The target is a COX assembly mitochondrial protein from the mussel Mytilus, possibly just one domain of it. The site is a largely helical surface with an adjoining loop, and the binder is a 119-residue nanobody. Nothing here is measured: every structure and effect is a prediction.

Target sequence: MGNVIANLPAANTEKSQRPVTYSFLPKTMIGGPYGLGEPEDQSLRDVELDVCIPDILRARVNKERCYEEHEIVSDCGRREQLMMPFRCQKEALVFKKCLYKAFNDPEFIESGKRQFLEERTEFRRTGIPKKRRVQMAEREKRVHRIMEELKEADRLEQEHSNHTS

Starting nanobody: QVQLQESGGGLVQAGGSLRLSCAASGSSSTFDVMGWYRQAPGKEREFVAAISSGGRTKYRDSVKGRFTISRDNAKNTVYLQMNSLKPEDTAVYYCAAAFVRDGLIDEYWGQGTQVTVSS

The two are predicted to dock like this:
Amino acid sequence: MGNVIANLPAANTEKSQRPVTYSFLPKTMIGGPYGLGEPEDQSLRDVELDVCIPDILRARVNKERCYEEHEIVSDCGRREQLMMPFRCQKEALVFKKCLYKAFNDPEFIESGKRQFLEERTEFRRTGIPKKRRVQMAEREKRVHRIMEELKEADRLEQEHSNHTS
Amino acid sequence: QVQLQESGGGLVQAGGSLRLSCAASGSSSTFDVMGWYRQAPGKEREFVAAISSGGRTKYRDSVKGRFTISRDNAKNTVYLQMNSLKPEDTAVYYCAAAFVRDGLIDEYWGQGTQVTVSS
Repeated sequence: MGNVIANLPAANTEKSQRPVTYSFLPKTMIGGPYGLGEPEDQSLRDVELDVCIPDILRARVNKERCYEEHEIVSDCGRREQLMMPFRCQKEALVFKKCLYKAFNDPEFIESGKRQFLEERTEFRRTGIPKKRRVQMAEREKRVHRIMEELKEADRLEQEHSNHTS
Repeated sequence: QVQLQESGGGLVQAGGSLRLSCAASGSSSTFDVMGWYRQAPGKEREFVAAISSGGRTKYRDSVKGRFTISRDNAKNTVYLQMNSLKPEDTAVYYCAAAFVRDGLIDEYWGQGTQVTVSS
């Protein structure tokens, strides 16, 4: 089975008039602070329209647009187990219809384009891919939680000492 | 395009055995579930047996101990070994296969094969 979103109606997208030369040129010819392209560029390549933006929308659709429909079919699947494909057809159809509506909604599509462009702009400005930025943020959160736990442990030890002396 | 082709049906005496096969073509991916339904004239289609890609099985109560479902994932083929057949087992047997992904179901059905059990 291929990409399920690729089997839905195509998003309304605008193609730019640019050469397909970025992958074969030195960084100094591509442009931008890190040779990754100009951060201010708002044009979209075909692969960005056909792959990247649909991936963003797929990651968001169940939480933002089709949460209840997805939960209903998921509950049916948990209940019916092996029999899901044969006993949950109605629930799956309702969920599928919701996905169809979402991927034809211009507001939802435009939000995916905006998100992609923001992430691409940030990448071109900093040279730091989103995956690495997320990993760095998660590490910082873990360190912060550890430091707060140590502070609380010290507070409790001091409080106990004060009450017993 | 995915197509399912059943084989192995026919006429058999009560107490006899048949082995149904169903081969899928047009897909390189392993189906999440394959199985068998049956429909006798004037009756609704009813579940017989199903098997997951991992080998978990489920049977209609009336066929437990008599029927065995199995599959060959490499060949995208499901089998139904039917022993101790009864006239009540007479029906058209339909092969079914499905992909299940994140709440979406793509299901496929065969054309059916006639099984007739004479007394």

Numbering runs sequentially along each chain, with no antibody scheme. At the start, the nanobody's framework meets target Met83 and Phe86, while CDR3 covers target Met84 and Pro85 and reaches the neighbouring helical surface. Each mutant is built on, and compared with, the best design so far, and its edits carry forward only where I say so.

## Mutant 1: I105D and E107L

In CDR3, Ile105 rests against target Met84, Pro85, Cys88 and Ala92, and Glu107 hydrogen-bonds to target Gln89. The predicted verdict on the pair is reduced binding. No reliable pose emerges. Burying a charge in that nonpolar patch could be costly, but the two edits aren't separated here.

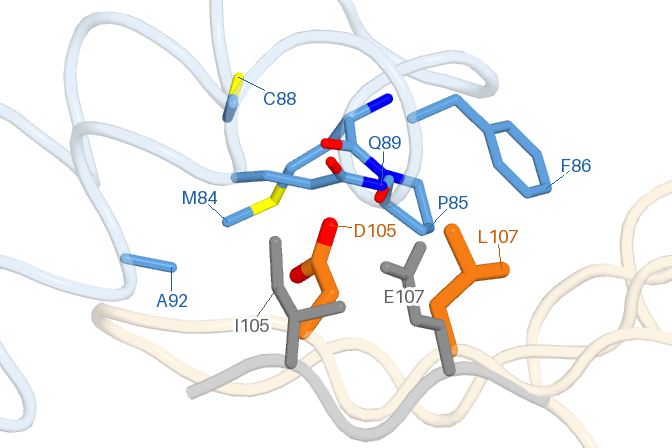
I105D and E107L overlaid on the earlier pose, with old side chains gray, new ones orange, and target residues, including Met84, Pro85 and Gln89, blue. Each close-up shows one of several predicted models, with close polar atoms joined by dashes; some don't hold up in repeat predictions, and the text doesn't count them.

## Mutant 2: I105P

Now Ile105 alone changes, on the same nonpolar patch. Here's what I105P does in the model: it lowers affinity. The binder's placement is uncertain, but proline probably fills the space poorly and constrains the loop backbone.

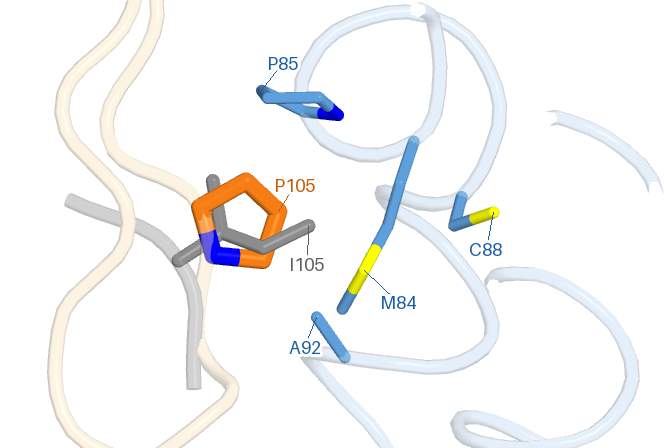
I105P beside target Met84, Pro85, Cys88 and Ala92.

## Mutant 3: R56V and I105N

Arg56 in CDR2 grazes target Leu82, and Ile105 sits by target Met84 and Pro85. For binding, these edits are predicted to be detrimental. There is no trustworthy pose, but every replacement of Ile105 has come with a loss, suggesting that its hydrophobic bulk matters.

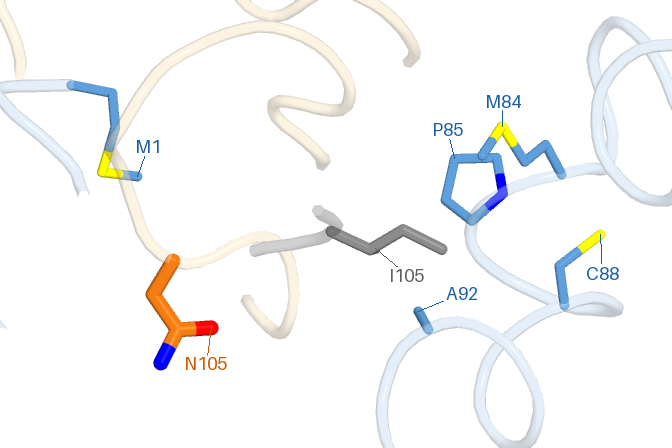
I105N overlaid on the earlier pose, near target Met84, Pro85, Cys88 and Ala92.

## Mutant 4: T57L and L104F

Thr57 in CDR2 brushes target Leu82, while Leu104 in CDR3 lies against target Phe95, Lys96 and Leu99. The computed verdict is weaker binding. The new contacts are unresolved. A rigid ring may not fit where leucine does, though T57L could also contribute.

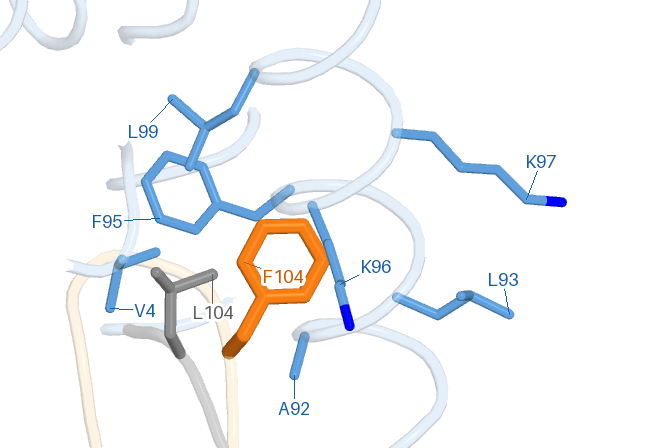
L104F overlaid on the earlier pose, near target Phe95, Lys96 and Leu99.

## Mutant 5: G103Y and L104V

Leu104 changes with its neighbour Gly103, which lightly contacts target Val73, Met84, Ala92 and Phe95. Together the edits lower predicted affinity. Without a dependable pose, I can only infer that tyrosine crowds a tight spot or that valine falls short of the helix.

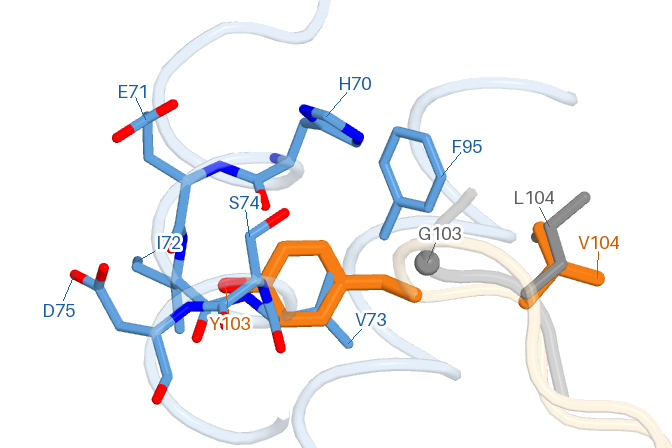
G103Y and L104V overlaid on the earlier pose, near target His70, Val73 and Phe95.

## Mutant 6: S52R and R56S

Ser52 and Arg56, both in CDR2, skim target Leu82. For modelled binding, swapping them is detrimental. No clear pose results. Arginine may simply be too large at position 52.

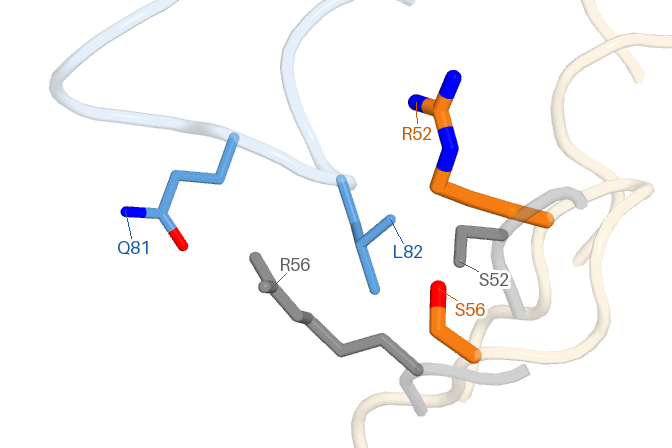
S52R and R56S beside target Gln81 and Leu82.

## Mutant 7: S52D and F99L

Ser52 just reaches target Leu82, and Phe99 in CDR3 has no consistent target contact. The predicted verdict is greatly improved binding, and both edits carry forward.

Asp52 still only grazes target Leu82, Leu99 brushes target Ile5, and binder Lys58 gains packing against target Leu82. These small changes don't explain so large a gain. An effect on loop shape is possible, but neither edit can be credited alone.

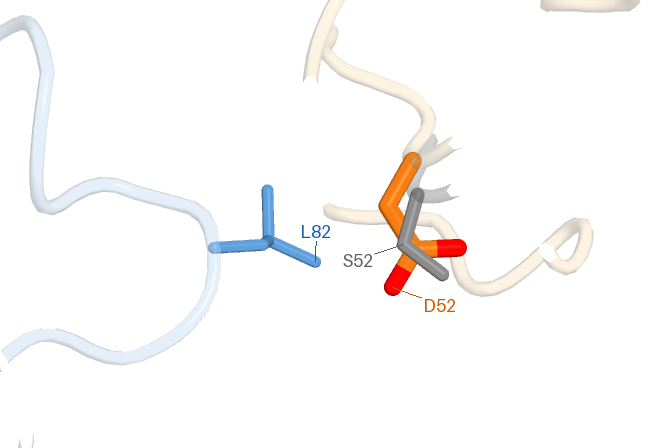
S52D beside target Leu82.

## Mutant 8: R56W and D106Y

Arg56 lightly touches target Gln81 and Leu82. Asp106 in CDR3 lies along target Asn3, Val4 and Ile5, hydrogen-bonding to the backbone of the last. Here's what the pair does: it sharply lowers predicted affinity. The complex is too uncertain to inspect, but a lost hydrogen bond or crowding by either aromatic ring could be responsible.

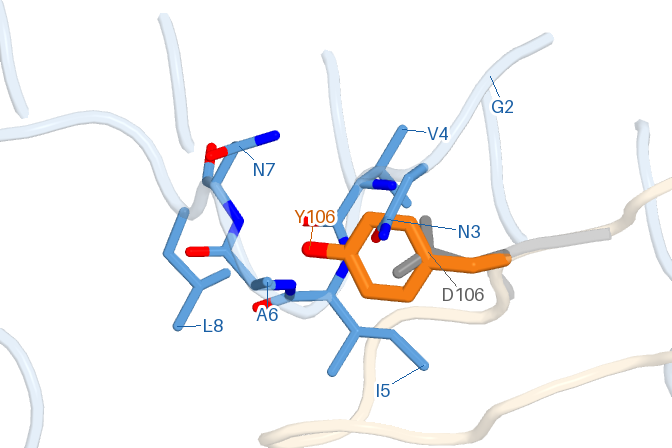
D106Y overlaid on the earlier pose, along target Gly2 through Leu8.

## Mutant 9: L104M

In the best design so far, Leu104 nestles among target Leu8, Phe95, Lys96 and Leu99. For binding, L104M is predicted to be highly detrimental. No convincing pose remains. Methionine is also hydrophobic, so the pocket seems to need leucine's branched, less flexible shape.

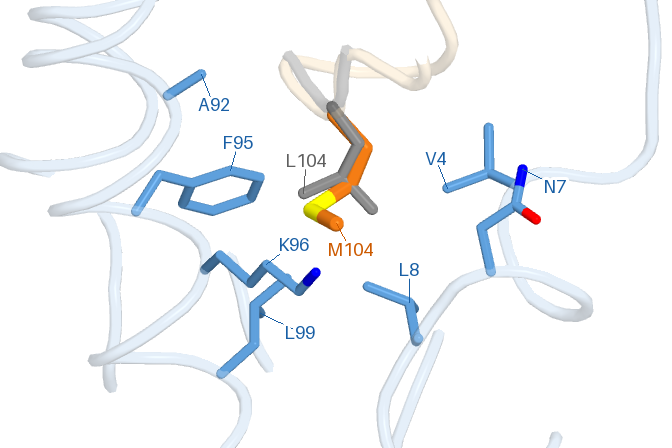
L104M among target Leu8, Phe95, Lys96 and Leu99.

## Mutant 10: R101V and D102H

In CDR3, Arg101 makes no lasting target contact, whereas Asp102 hydrogen-bonds to target Asn62 and His70. The modelled verdict is much weaker binding. The pose is unresolved. Histidine probably can't reproduce the carboxylate's hydrogen bonds, although R101V might also disturb the loop.

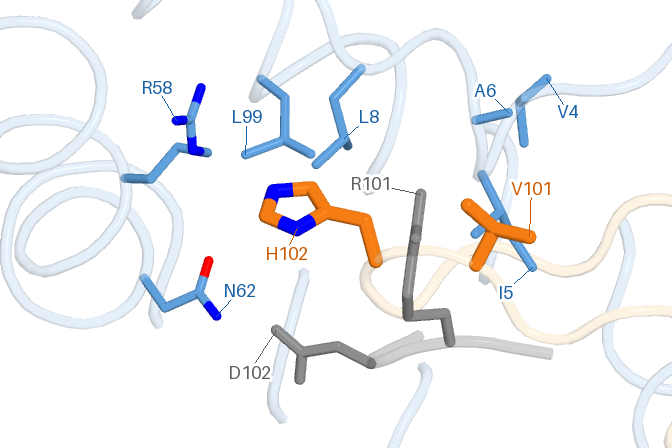
R101V and D102H overlaid on the earlier pose, near target Arg58, Asn62 and Leu99.

## Mutant 11: E107L

Glu107 leans on target Gln89 and hydrogen-bonds to it. Here's what E107L does alone: it raises predicted affinity, so it joins S52D and F99L.

Leu107 keeps contact with target Gln89 and adds target Phe86. Covering that ring plausibly outweighs the lost hydrogen bond. Elsewhere, binder Asp52 now packs against target Leu82 in place of binder Val33 and Lys58. The result also points to I105D as the problem in mutant 1, though the background differs.

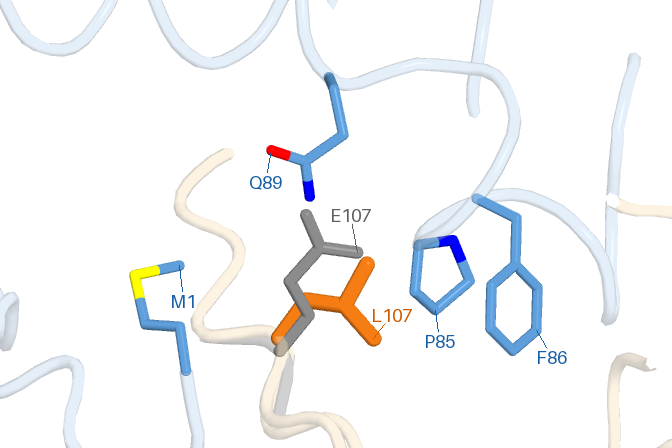
E107L beside target Pro85, Phe86 and Gln89.

## Mutant 12: A98K

Ala98 in CDR3 sits against target Pro85. For computed binding, A98K is strongly detrimental. There is no reliable placement, and a long, charged side chain likely has no room where a methyl group fits.

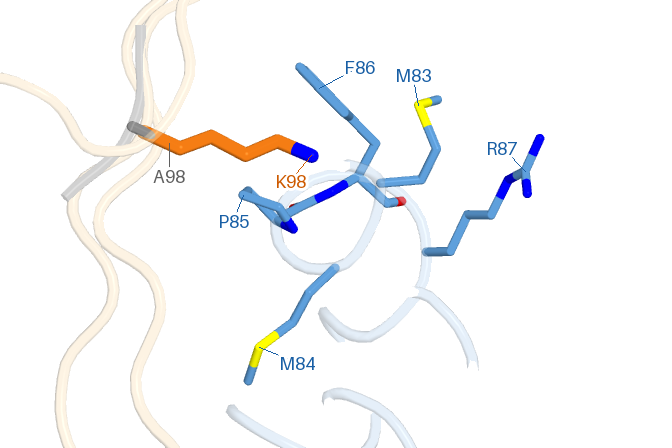
A98K overlaid on the earlier pose, beside target Met83 through Arg87.

## Mutant 13: L104D and Y108N

Leu104 fills its pocket by target Phe95, while binder Tyr108 has no stable target contact. The predicted verdict is reduced binding. Asp104 only skims target Phe95 and Lys96, and Asn108 makes no steady contact either. Lost hydrophobic packing is a likely cause, though the edits aren't separated.

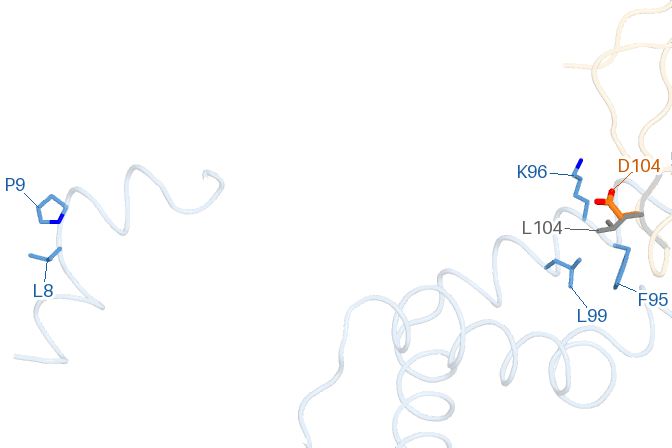
L104D near target Leu8, Phe95, Lys96 and Leu99.

## Mutant 14: L104V and L107E

Leu104 occupies the same pocket, and Leu107 contacts target Phe86 and Gln89. Changing both lowers expected affinity steeply. No firm pose emerges. L107E undoes a favorable edit, and the shorter valine probably adds to the cost by underfilling the pocket.

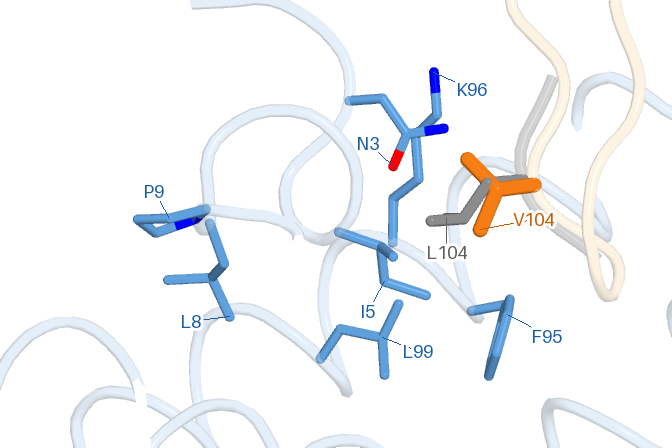
L104V near target Leu8, Phe95, Lys96 and Leu99.

## Mutant 15: T57S and L104G

Thr57 grazes target Leu82, and Leu104 meets target Leu8, Phe95, Lys96 and Leu99. For binding, this pair is predicted to be very harmful.

Ser57 keeps its light contact, but Gly104 merely brushes target Ala92. The binder shifts, its Val100 leaves target Pro85, and its Asp102 loses the hydrogen bonds to target Asn62 and His70. This suggests that Leu104 helps hold CDR3 in position.

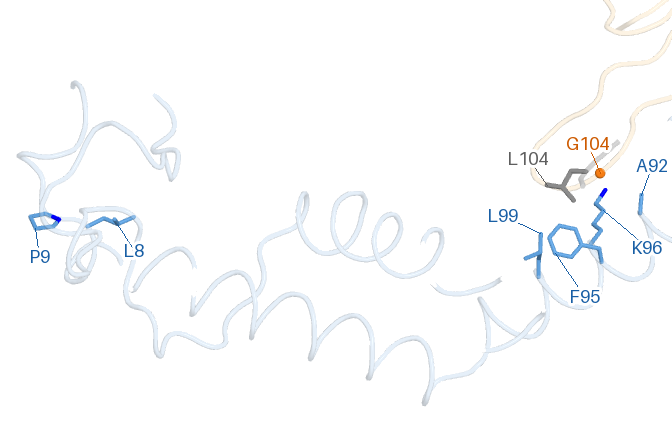
L104G near target Leu8, Ala92, Phe95, Lys96 and Leu99.

## Mutant 16: R56N

Arg56 has only glancing contact with target Gln81 and Leu82. The computed verdict on R56N is essentially unchanged binding, so arginine stays. Asn56 still grazes target Leu82, and this edge position seems to contribute little.

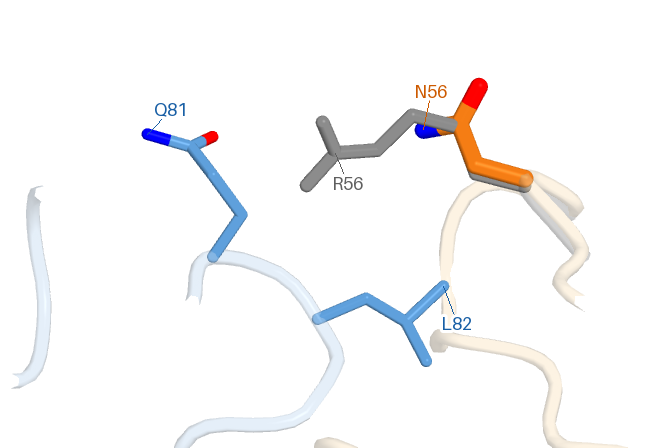
R56N beside target Gln81 and Leu82.

## Mutant 17: K58S and D106M

Lys58 in CDR2 rests on target Met83, and Asp106 now only brushes target Asn7. These edits leave predicted affinity about the same, and neither is kept.

Ser58 packs against target Leu82, while Met106 finds no steady partner. Binder Val33 regains target Leu82, but binder Val100 and Trp109 lose target Pro85 and Phe86, respectively. The gains and losses may roughly cancel.

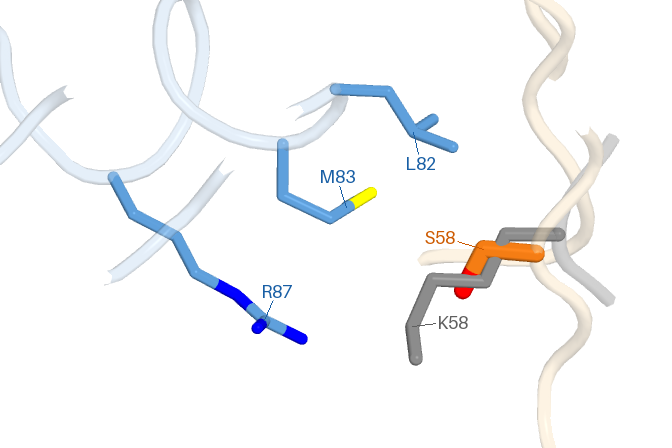
K58S near target Leu82, Met83 and Arg87.

## The best design overall

Mutant 11, carrying S52D, F99L and E107L, ranks highest. It is predicted to bind far better than the starting nanobody, with moderate confidence in the modelled interface.

Final nanobody: QVQLQESGGGLVQAGGSLRLSCAASGSSSTFDVMGWYRQAPGKEREFVAAIDSGGRTKYRDSVKGRFTISRDNAKNTVYLQMNSLKPEDTAVYYCAAALVRDGLIDLYWGQGTQVTVSS

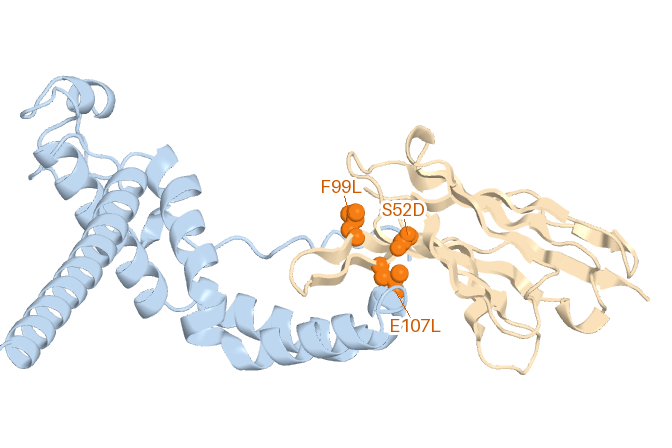
The final complex, with the target pale blue, the binder pale orange, and the side chains from S52D, F99L and E107L as orange spheres.

## What this target wants

The predictions favor a closely fitted, mostly hydrophobic CDR3. That means leucine at 104 against target Leu8, Phe95, Lys96 and Leu99, isoleucine at 105 over target Met84, Pro85, Cys88 and Ala92, and leucine rather than glutamate at 107 beside target Phe86. Binder Val33, Tyr37, Ala96 and Trp109 surround that same ring, while the small Ala98 and Val100 cover target Pro85, and binder Phe47 meets target Met83.

They also favor keeping binder Asp102 as a hydrogen-bond partner for target Asn62 and His70, and binder Asp52 and Leu99 as a pair. Binder positions 56, 58 and 106 tolerate some change, though aromatic residues at 56 and 106 together are strongly disfavored.

On these predictions, avoid lysine at binder position 98, proline or polar residues at 105, and replacing Leu104, where even another hydrophobic side chain is costly.